Interviewer: The target is molybdenum cofactor biosynthesis protein MoaE from Candidatus Hadarchaeia.

Target sequence: MLLPDVGIHRKGEVNLPNLFEKMRASLGKEVGAIGCFVGVVRGISAEGEPVKHLYYENSEEAVEKLGEIAADIERRPGISSVMIHHVVDELSPGDDAIYVLVAGARRAEVFRALPEIMDRVKKEVPIWKEEVTEKKRRWGHEIH

Starting minibinder: MILLLLLIDDDDDGPRYFTAMIDDDEDDPDGPVPVTAFDEKGERTFSIDKANFAEDMEAAFEAFKAQ

Co-folded model of the target and the binder:
């Protein structure tokens, strides 16, 4: 088995058009659907205040955990390919933080995989964020 | 917060696009999720139950096919 197509990147090192073209270039004849999730930094904090920026950090294990998730999902019948790419940097509202792409035989398999991948990334991958607003700095974890 | 879904057609009628923006609030996991979907005829907004994401998105796609 080849290594899963996952990564952790600084801002500007990855973008959705490049990932999508890479997936399209490698599609087998059995693929009937591609879906993607893009996680976008919100402009409003949990307390309703404008967010100035987010700072993401990760541990050394983050890439390994991303790969485990992708490999698990890729083993499912009807799933051909999974990509998971997270940006770990100082981000502003509207910036992309994560890209998840899934190619599958039918859309039903893709629609089941996408939210599950996002849930697992949030629960299993050691990536965390710090929100900065005008009034305070607040730490939040994407790990649960 | 923004979802871009691209489907390669698995139906007999040739390729179709289904693009949707999902306003998912990670701090409210039980709330309804607003979705704005697009095709060549226009856009529609609907809500999905996050716990039934796959079923609700399939229903949305079938609704666009019927237009």
């Amino acid at each position: 088995m080849l290594l899963p197509d996952v990564g952790i990147h600084r801002k500007g090192e990855v973008n959705l058009p490049n990932l999508f073209e890479k997936m399209r270039a490698s599609l087998g004849k059995e693929v009937g659907a591609i879906g993607c999730f893009v996680g976008v930094v919100r402009g409003i904090s949990a307390e309703g205040e404008p967010v100035k920026h987010l700072y993401y950090e990760n541990s050394e294990e983050a890439v390994e955990k991303l790969g485990e998730i992708a490999a698990d999902i890729e083993r499912r019948p009807g799933i051909s390919s999974v990509m998971i790419h997270h940006v770990v940097d100082e981000l502003s509202p509207g910036d992309d933080a994560i890209y998840v792409l899934v190619a599958g035989a039918r859309r039903a398999e893709v629609f089941r995989a996408l939210p599950e991948i996002m849930d697992r990334v949030k629960k299993e991958v050691p990536i965390w964020k710090e929100e900065v607003t005008e009034k305070k700095r607040r730490w939040g974890h994407e790990i649960h | 917060m923004i979802l871009l879904l691209l489907l390669i057609d698995d139906d007999d009628d040739g390729p179709r696009y289904f693009t949707a923006m999902i306003d998912d609030d990670e701090d409210d996991p039980d709330g309804p999720v607003p979705v704005t979907a697009f095709d060549e005829k226009g856009e529609r907004t609907f809500s999905i139950d996050k716990a039934n994401f796959a079923e609700d998105m399939e229903a949305a796609f079938e609704a666009f096919k019927a237009q």

Designer: All structures and binding effects here are computed rather than measured, and they could be mistaken.

Interviewer: Hypothetically, would I22N make this binder worse at binding the target or better?

Designer: Far worse, by prediction. Ile22, on the binder's second strand, only grazes target Phe37, yet with asparagine the complex has no dependable pose. So light a contact hardly explains that. Perhaps the polar amide unsettles the binder's own sheet. The starting design remains the reference, our best so far.

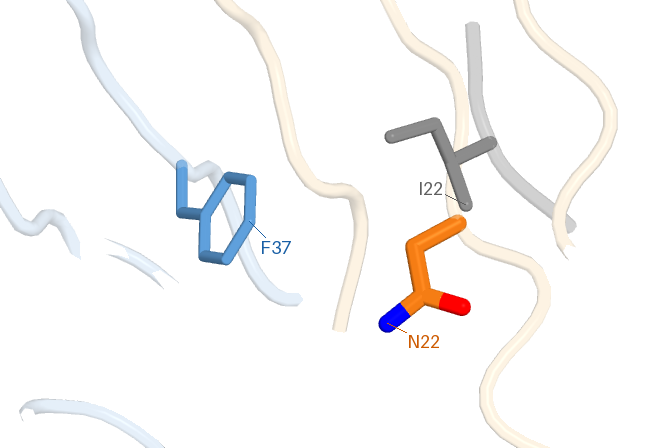
I22N near target Phe37, with the variant laid onto the earlier pose, the old side chain gray, the new one orange and target residues blue. Dashes in these pictures mark polar contacts in a single prediction; a bond that most other predictions lack is treated as absent in the text.

Interviewer: Would the L5E variant be a stronger or a weaker candidate?

Designer: Stronger, the model suggests. Leu5, on the binder's first strand, merely brushes target Gly35 and Cys36, whereas Glu5 makes a backbone hydrogen bond with Cys36. Binder Asp10 also gains packing against target Arg107, and binder Ile22 against Phe37. Since the new bond uses the backbone, glutamate may help indirectly, by letting the strands pair more closely. L5E joins the reference.

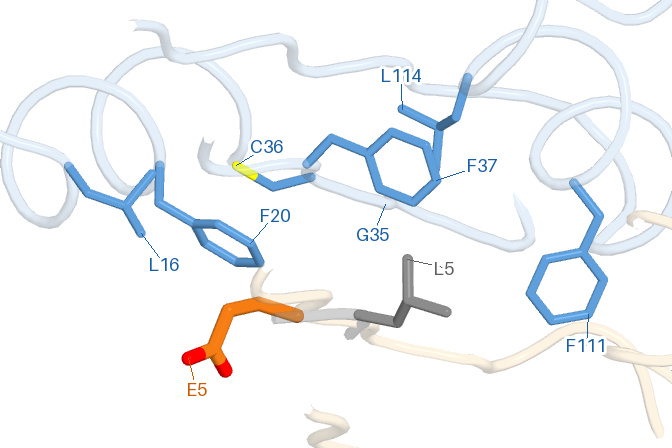
L5E with target Gly35, Cys36, Phe37 and surrounding residues.

Interviewer: Assuming L6A were built, would it beat the reference?

Designer: Probably not; it is expected to fall short. Leu6, in the same strand, rests against target Phe111. Ala6 meets target Arg107 instead, and the pose shifts. Binder Met1 switches its backbone bond from target Val40 to Val38, and binder Leu3 from Val38 to Cys36. The strand has slipped along its partner, suggesting that leucine's bulk holds it in register.

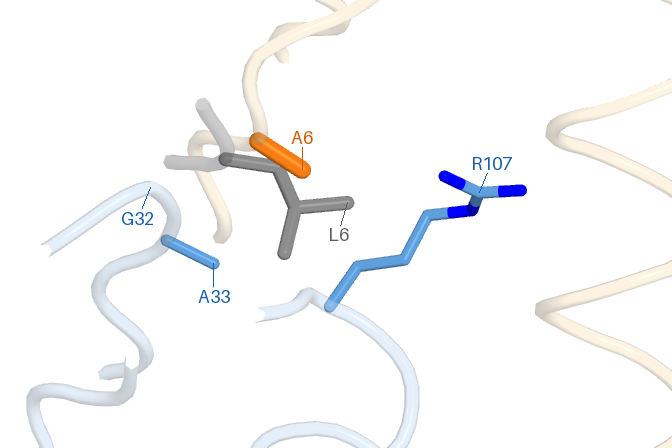
L6A with target Gly32, Ala33 and Arg107, the old binder laid onto the new pose.

Interviewer: Estimate whether E58D improves, impairs or maintains binding.

Designer: It likely impairs it severely. Glu58, on the binder's helix, both lies against target Arg107 and forms a salt bridge with it. Asp58 keeps the bridge but packs against target Phe111 instead. Elsewhere, binder Asp10 loses its backbone bond to target Gly32, and binder Leu4 trades target Phe37 for Cys36. The charge is unchanged, so the shorter reach may be what strains the fit.

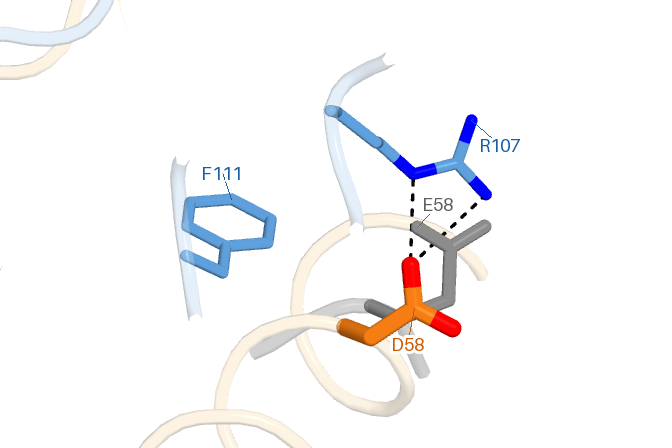
E58D beside target Arg107 and Phe111.

Interviewer: Could Y17H cost the binder some of its grip?

Designer: Yes, the predicted grip loosens. Neither tyrosine nor histidine at this second-strand position touches the target consistently, so the contacts offer no explanation. The smaller, more polar ring might support the binder's fold less well.

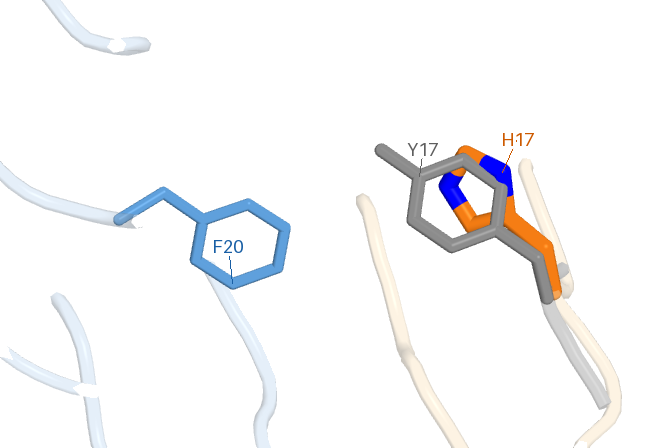
Y17H with target Phe20.

Interviewer: Is binding enhanced by N52D?

Designer: No, it is greatly diminished in the model, which finds no trustworthy pose. Asn52 sits in the loop just before the binder's helix and has no lasting target contact. The cause is unclear, though a new negative charge could disturb the neighbouring Phe53, which nestles against target Phe37, Phe111 and Pro115.

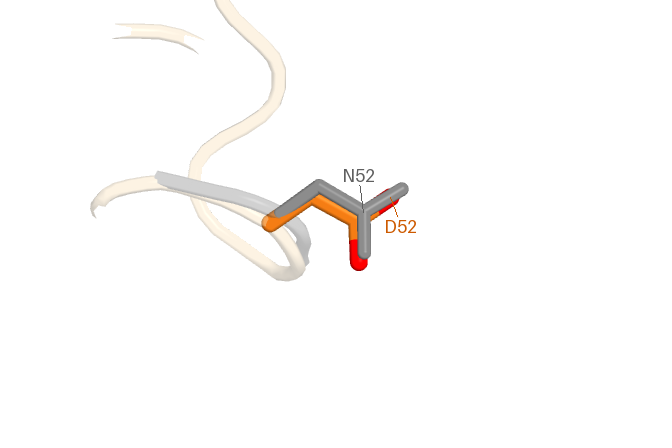
N52D, with no target residue close enough to be drawn.

Interviewer: Would K65R, hypothetically, make binding worse or better?

Designer: The prediction is worse. Lys65, late in the binder's helix, puts a positive charge near target Arg107, and arginine preserves that unfavorable pairing. Binder Asp9 gains contact with target Gly32, but Asp10 loses its packing on Arg107, Ile22 leaves target Phe37, and Asp23 loses its salt bridge to target Arg42. A bulkier cation may be harder to accommodate here.

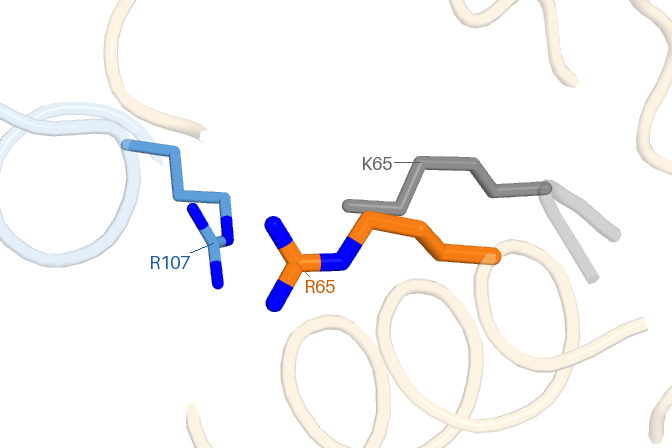
K65R near target Arg107.

Interviewer: Does L4V make a stronger or a weaker candidate?

Designer: Weaker, it seems from the model. Leu4, in the first strand, leans on target Phe37, while Val4 meets target Phe111. Binder Met1 and Leu3 lose their backbone bonds to target Val40 and Val38. Valine generally suits strands, but here leucine's extra length appears to keep the end of the strand seated.

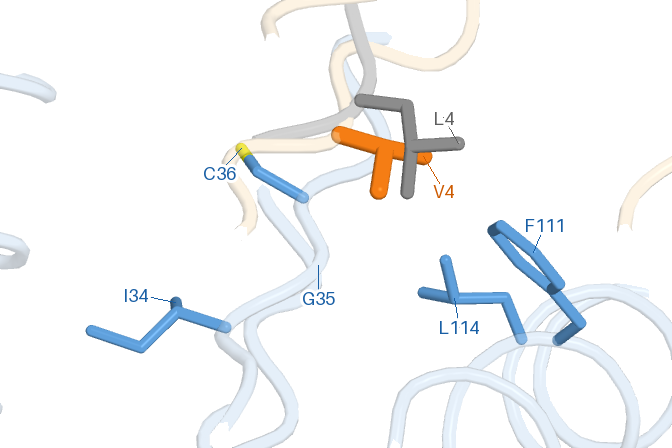
L4V with target Gly35, Cys36, Phe111 and Leu114, the old binder laid onto the new pose.

Interviewer: If D10T were built, would it outdo the reference?

Designer: Probably not; its computed binding is weaker. Asp10, in the loop after the first strand, bonds backbone to backbone with target Gly32 and packs against Gly32, Arg106 and Arg107. It also holds Arg107 through a salt bridge and a hydrogen bond to its backbone. Thr10 retains just a faint touch on Gly32, while binder Asp9 loses its bond to Gly32 and Asp11 its bridge to Arg107. The carboxylate apparently anchors the whole loop.

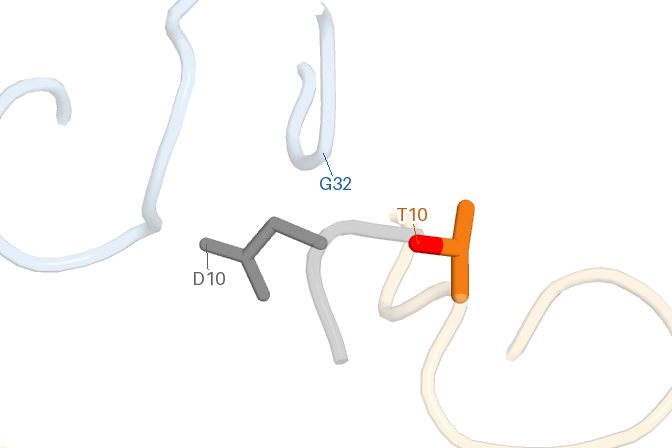
D10T with target Gly32, the old binder laid onto the new pose.

Interviewer: What is your estimate for L6P: improved, impaired or maintained?

Designer: Likely impaired, and heavily. Leu6's contact with target Phe111 gives way to a complex the model cannot place with confidence. Proline lacks both leucine's reach and a backbone amide hydrogen, and it distorts strands. As with alanine, losing the leucine probably matters, with backbone damage added.

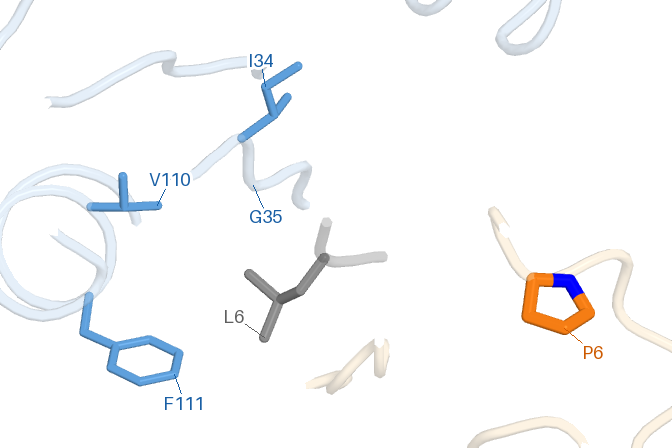
L6P with target Ile34, Gly35, Val110 and Phe111, the variant laid onto the earlier pose.

Interviewer: Might I8W cost some grip on the target?

Designer: Yes, a great deal of the predicted grip. Ile8, toward the end of the first strand, sits against target Arg107. With tryptophan, no reliable pose emerges. The large double ring is plausibly too much for a space that suits a compact, branched side chain.

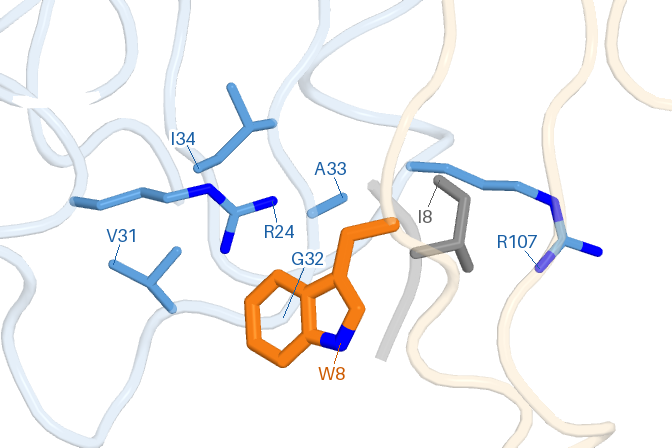
I8W with target Gly32, Ala33, Ile34 and Arg107.

Interviewer: Does F61Y enhance binding?

Designer: Yes, the modelled binding is enhanced. Phe61, on the binder's helix, packs against target Arg107, and Tyr61 does too, while binder Lys65 no longer sits close to that arginine. Less repulsion may contribute, and tyrosine's hydroxyl may suit these charged surroundings, although no new hydrogen bond to the target appears. The reference now carries L5E and F61Y.

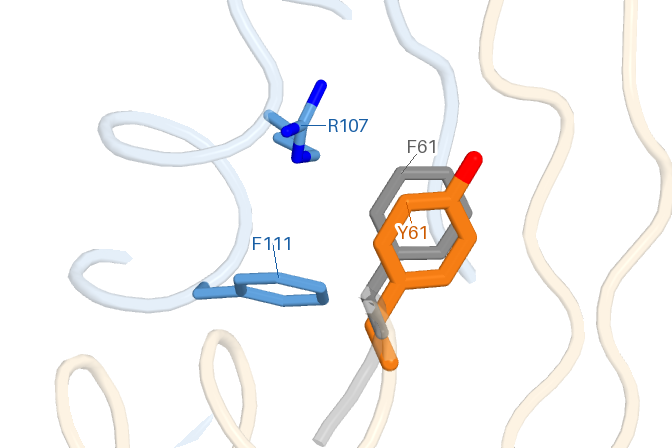
F61Y with target Arg107 and Phe111.

Interviewer: In principle, would I2L leave the binder worse or better?

Designer: Much worse, as computed. Ile2, near the start of the first strand, contacts target Phe37 and Met118. Leu2 keeps Phe37 but loses Met118. The two side chains are isomers, so shape seems decisive: isoleucine branches next to the backbone, which favors a strand and may fit this patch more closely.

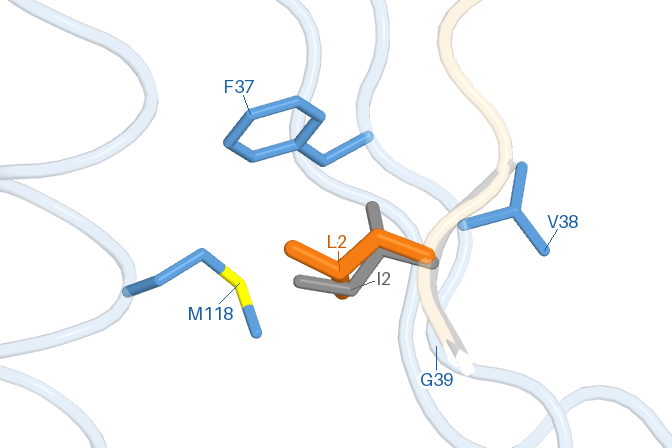
I2L with target Phe37, Val38, Gly39 and Met118.

Interviewer: With Tyr61 in place, would E58D be a stronger or a weaker candidate?

Designer: Far weaker again, it seems by prediction. In this reference, Glu58 forms its salt bridge with target Arg107 and packs against both Arg107 and Phe111. Asp58 keeps everything except the packing on Arg107. That loss recurs in both backgrounds, which suggests that glutamate's extra methylene matters as well as its charge.

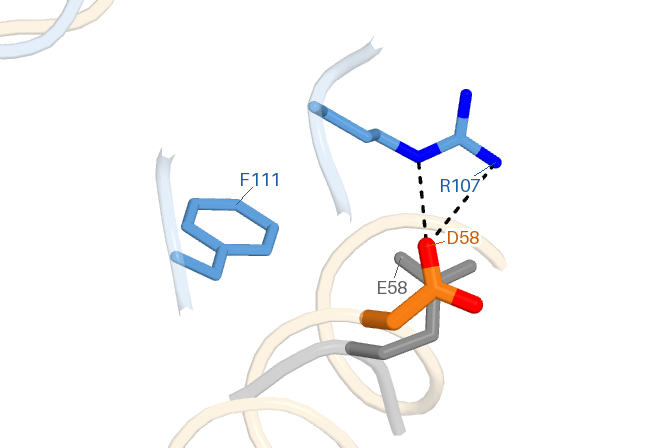
E58D in the Tyr61 background, with target Arg107 and Phe111.

Interviewer: Supposing D12G were built, would it beat the reference?

Designer: Most likely, yes, going by the model. Neither Asp12 nor Gly12 makes a stable target contact from this binder loop. Farther away, binder Asp24 gains a salt bridge to target Arg42, but that need not be the cause. Glycine might let the loop turn more easily or ease repulsion within its run of aspartates. D12G is carried forward alongside L5E and F61Y.

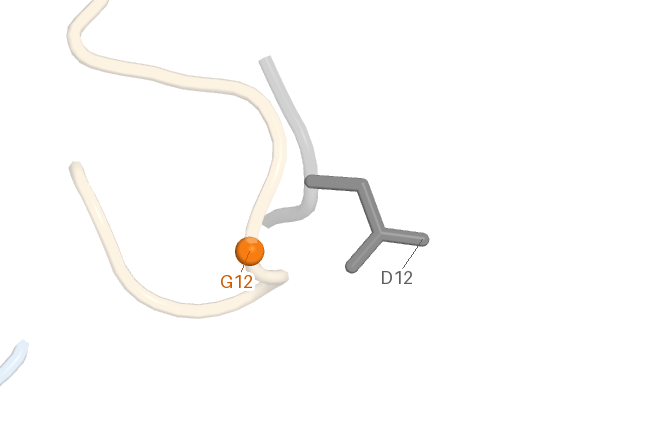
D12G, with no target residue near enough to be drawn.

Interviewer: Would you estimate that E5D improves, impairs or maintains binding?

Designer: It likely maintains it. Asp5 keeps Glu5's backbone bond with target Cys36, though not the packing against it. Binder Leu3 moves its packing from target Val38 to Val40, and binder Asp24 loses the bridge to target Arg42. Either acid supports the strand pairing, so length appears unimportant here. The reference keeps Glu5.

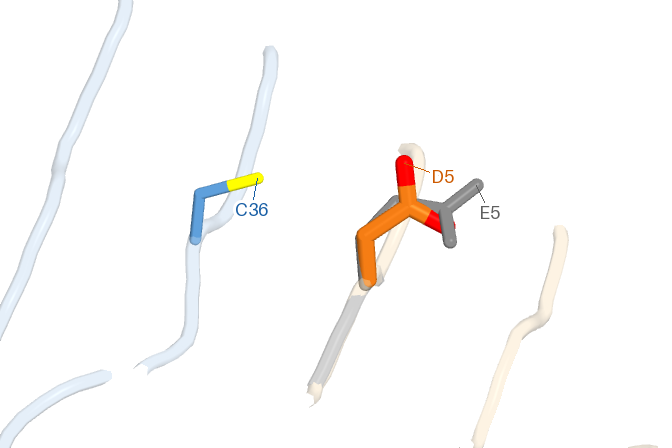
E5D beside target Cys36.

Interviewer: Could D24E weaken the binder's hold?

Designer: No, the predicted hold stays about as before. Asp24, in the loop after the second strand, forms salt bridges with target Arg42 and Lys122, while Glu24 keeps only the one with Lys122. As with E5D, this position's link to Arg42 looks dispensable. The reference keeps Asp24.

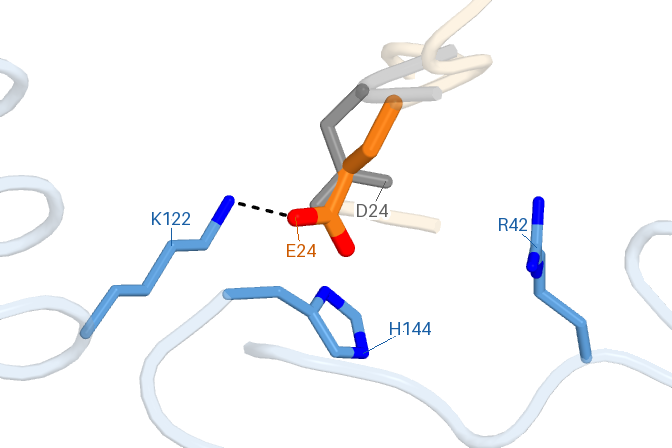
D24E with target Arg42, Lys122 and His144.

Interviewer: Is binding enhanced by E58R?

Designer: No, predicted binding is sharply diminished, and no convincing pose remains. Glu58 pairs with target Arg107 and rests on target Phe111. Arginine would put a positive charge there, presumably turning attraction into repulsion. Together with the aspartate results, this points to a need for both negative charge and glutamate's length.

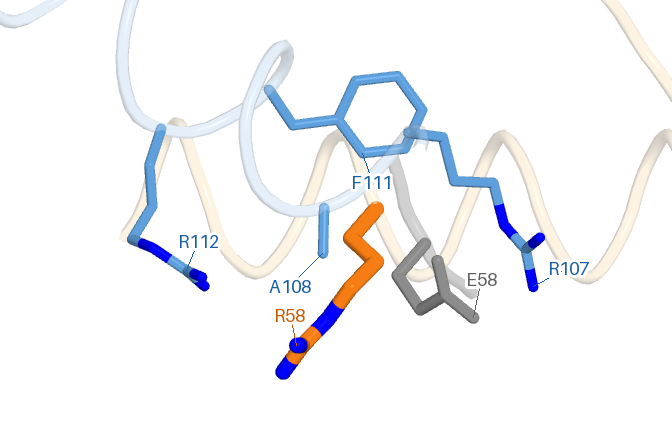
E58R with target Arg107, Ala108, Phe111 and Arg112, the variant laid onto the earlier pose.

Interviewer: Which design comes out best overall?

Designer: The one carrying L5E, D12G and F61Y. It is predicted to bind far better than the start, with a confidently modelled interface.

Final sequence: MILLELLIDDDGDGPRYFTAMIDDDEDDPDGPVPVTAFDEKGERTFSIDKANFAEDMEAAYEAFKAQ

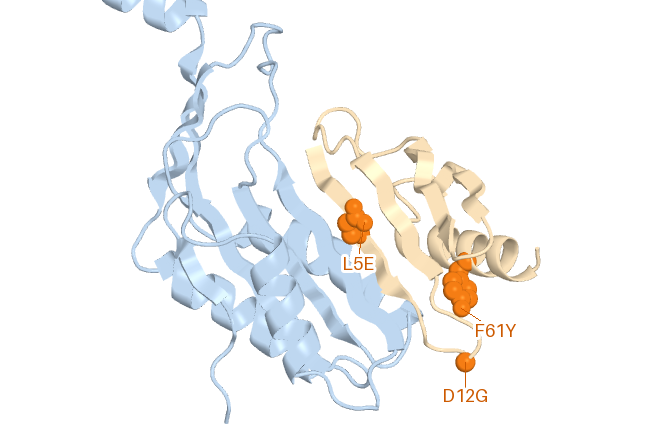
The whole final complex, with the target pale blue, the binder pale orange and the side chains that differ from the start as orange spheres.

Interviewer: What does this target want from a binder?

Designer: The predictions favor a strand that pairs, backbone to backbone, with the target's stretch from Gly32 to Val40. Its hydrophobic side chains need particular shapes: Ile2 against target Phe37 and Met118, Leu4 against Phe37, Leu6 against Phe111 and Ile8 against Arg107. Position 5 does well with either acid. The binder's helix covers Phe111 with Phe53, Ala54 and Met57, though those positions are untested.

They also favor surrounding target Arg107 with acids and an aromatic ring: binder Asp10, Glu58, Glu62 and Tyr61, with tyrosine preferred to phenylalanine. At the edges, position 24 accepts either acid near target Lys122, and position 12 prefers glycine to aspartate.

The predictions disfavor shrinking Leu4 or Leu6, putting proline at 6, swapping Ile2 for leucine, crowding position 8, removing the acid at 10, shortening Glu58, or placing arginine at 58 or 65. Binder Tyr17, Ile22 and Asn52 also seem best kept, even though they touch the target little or not at all.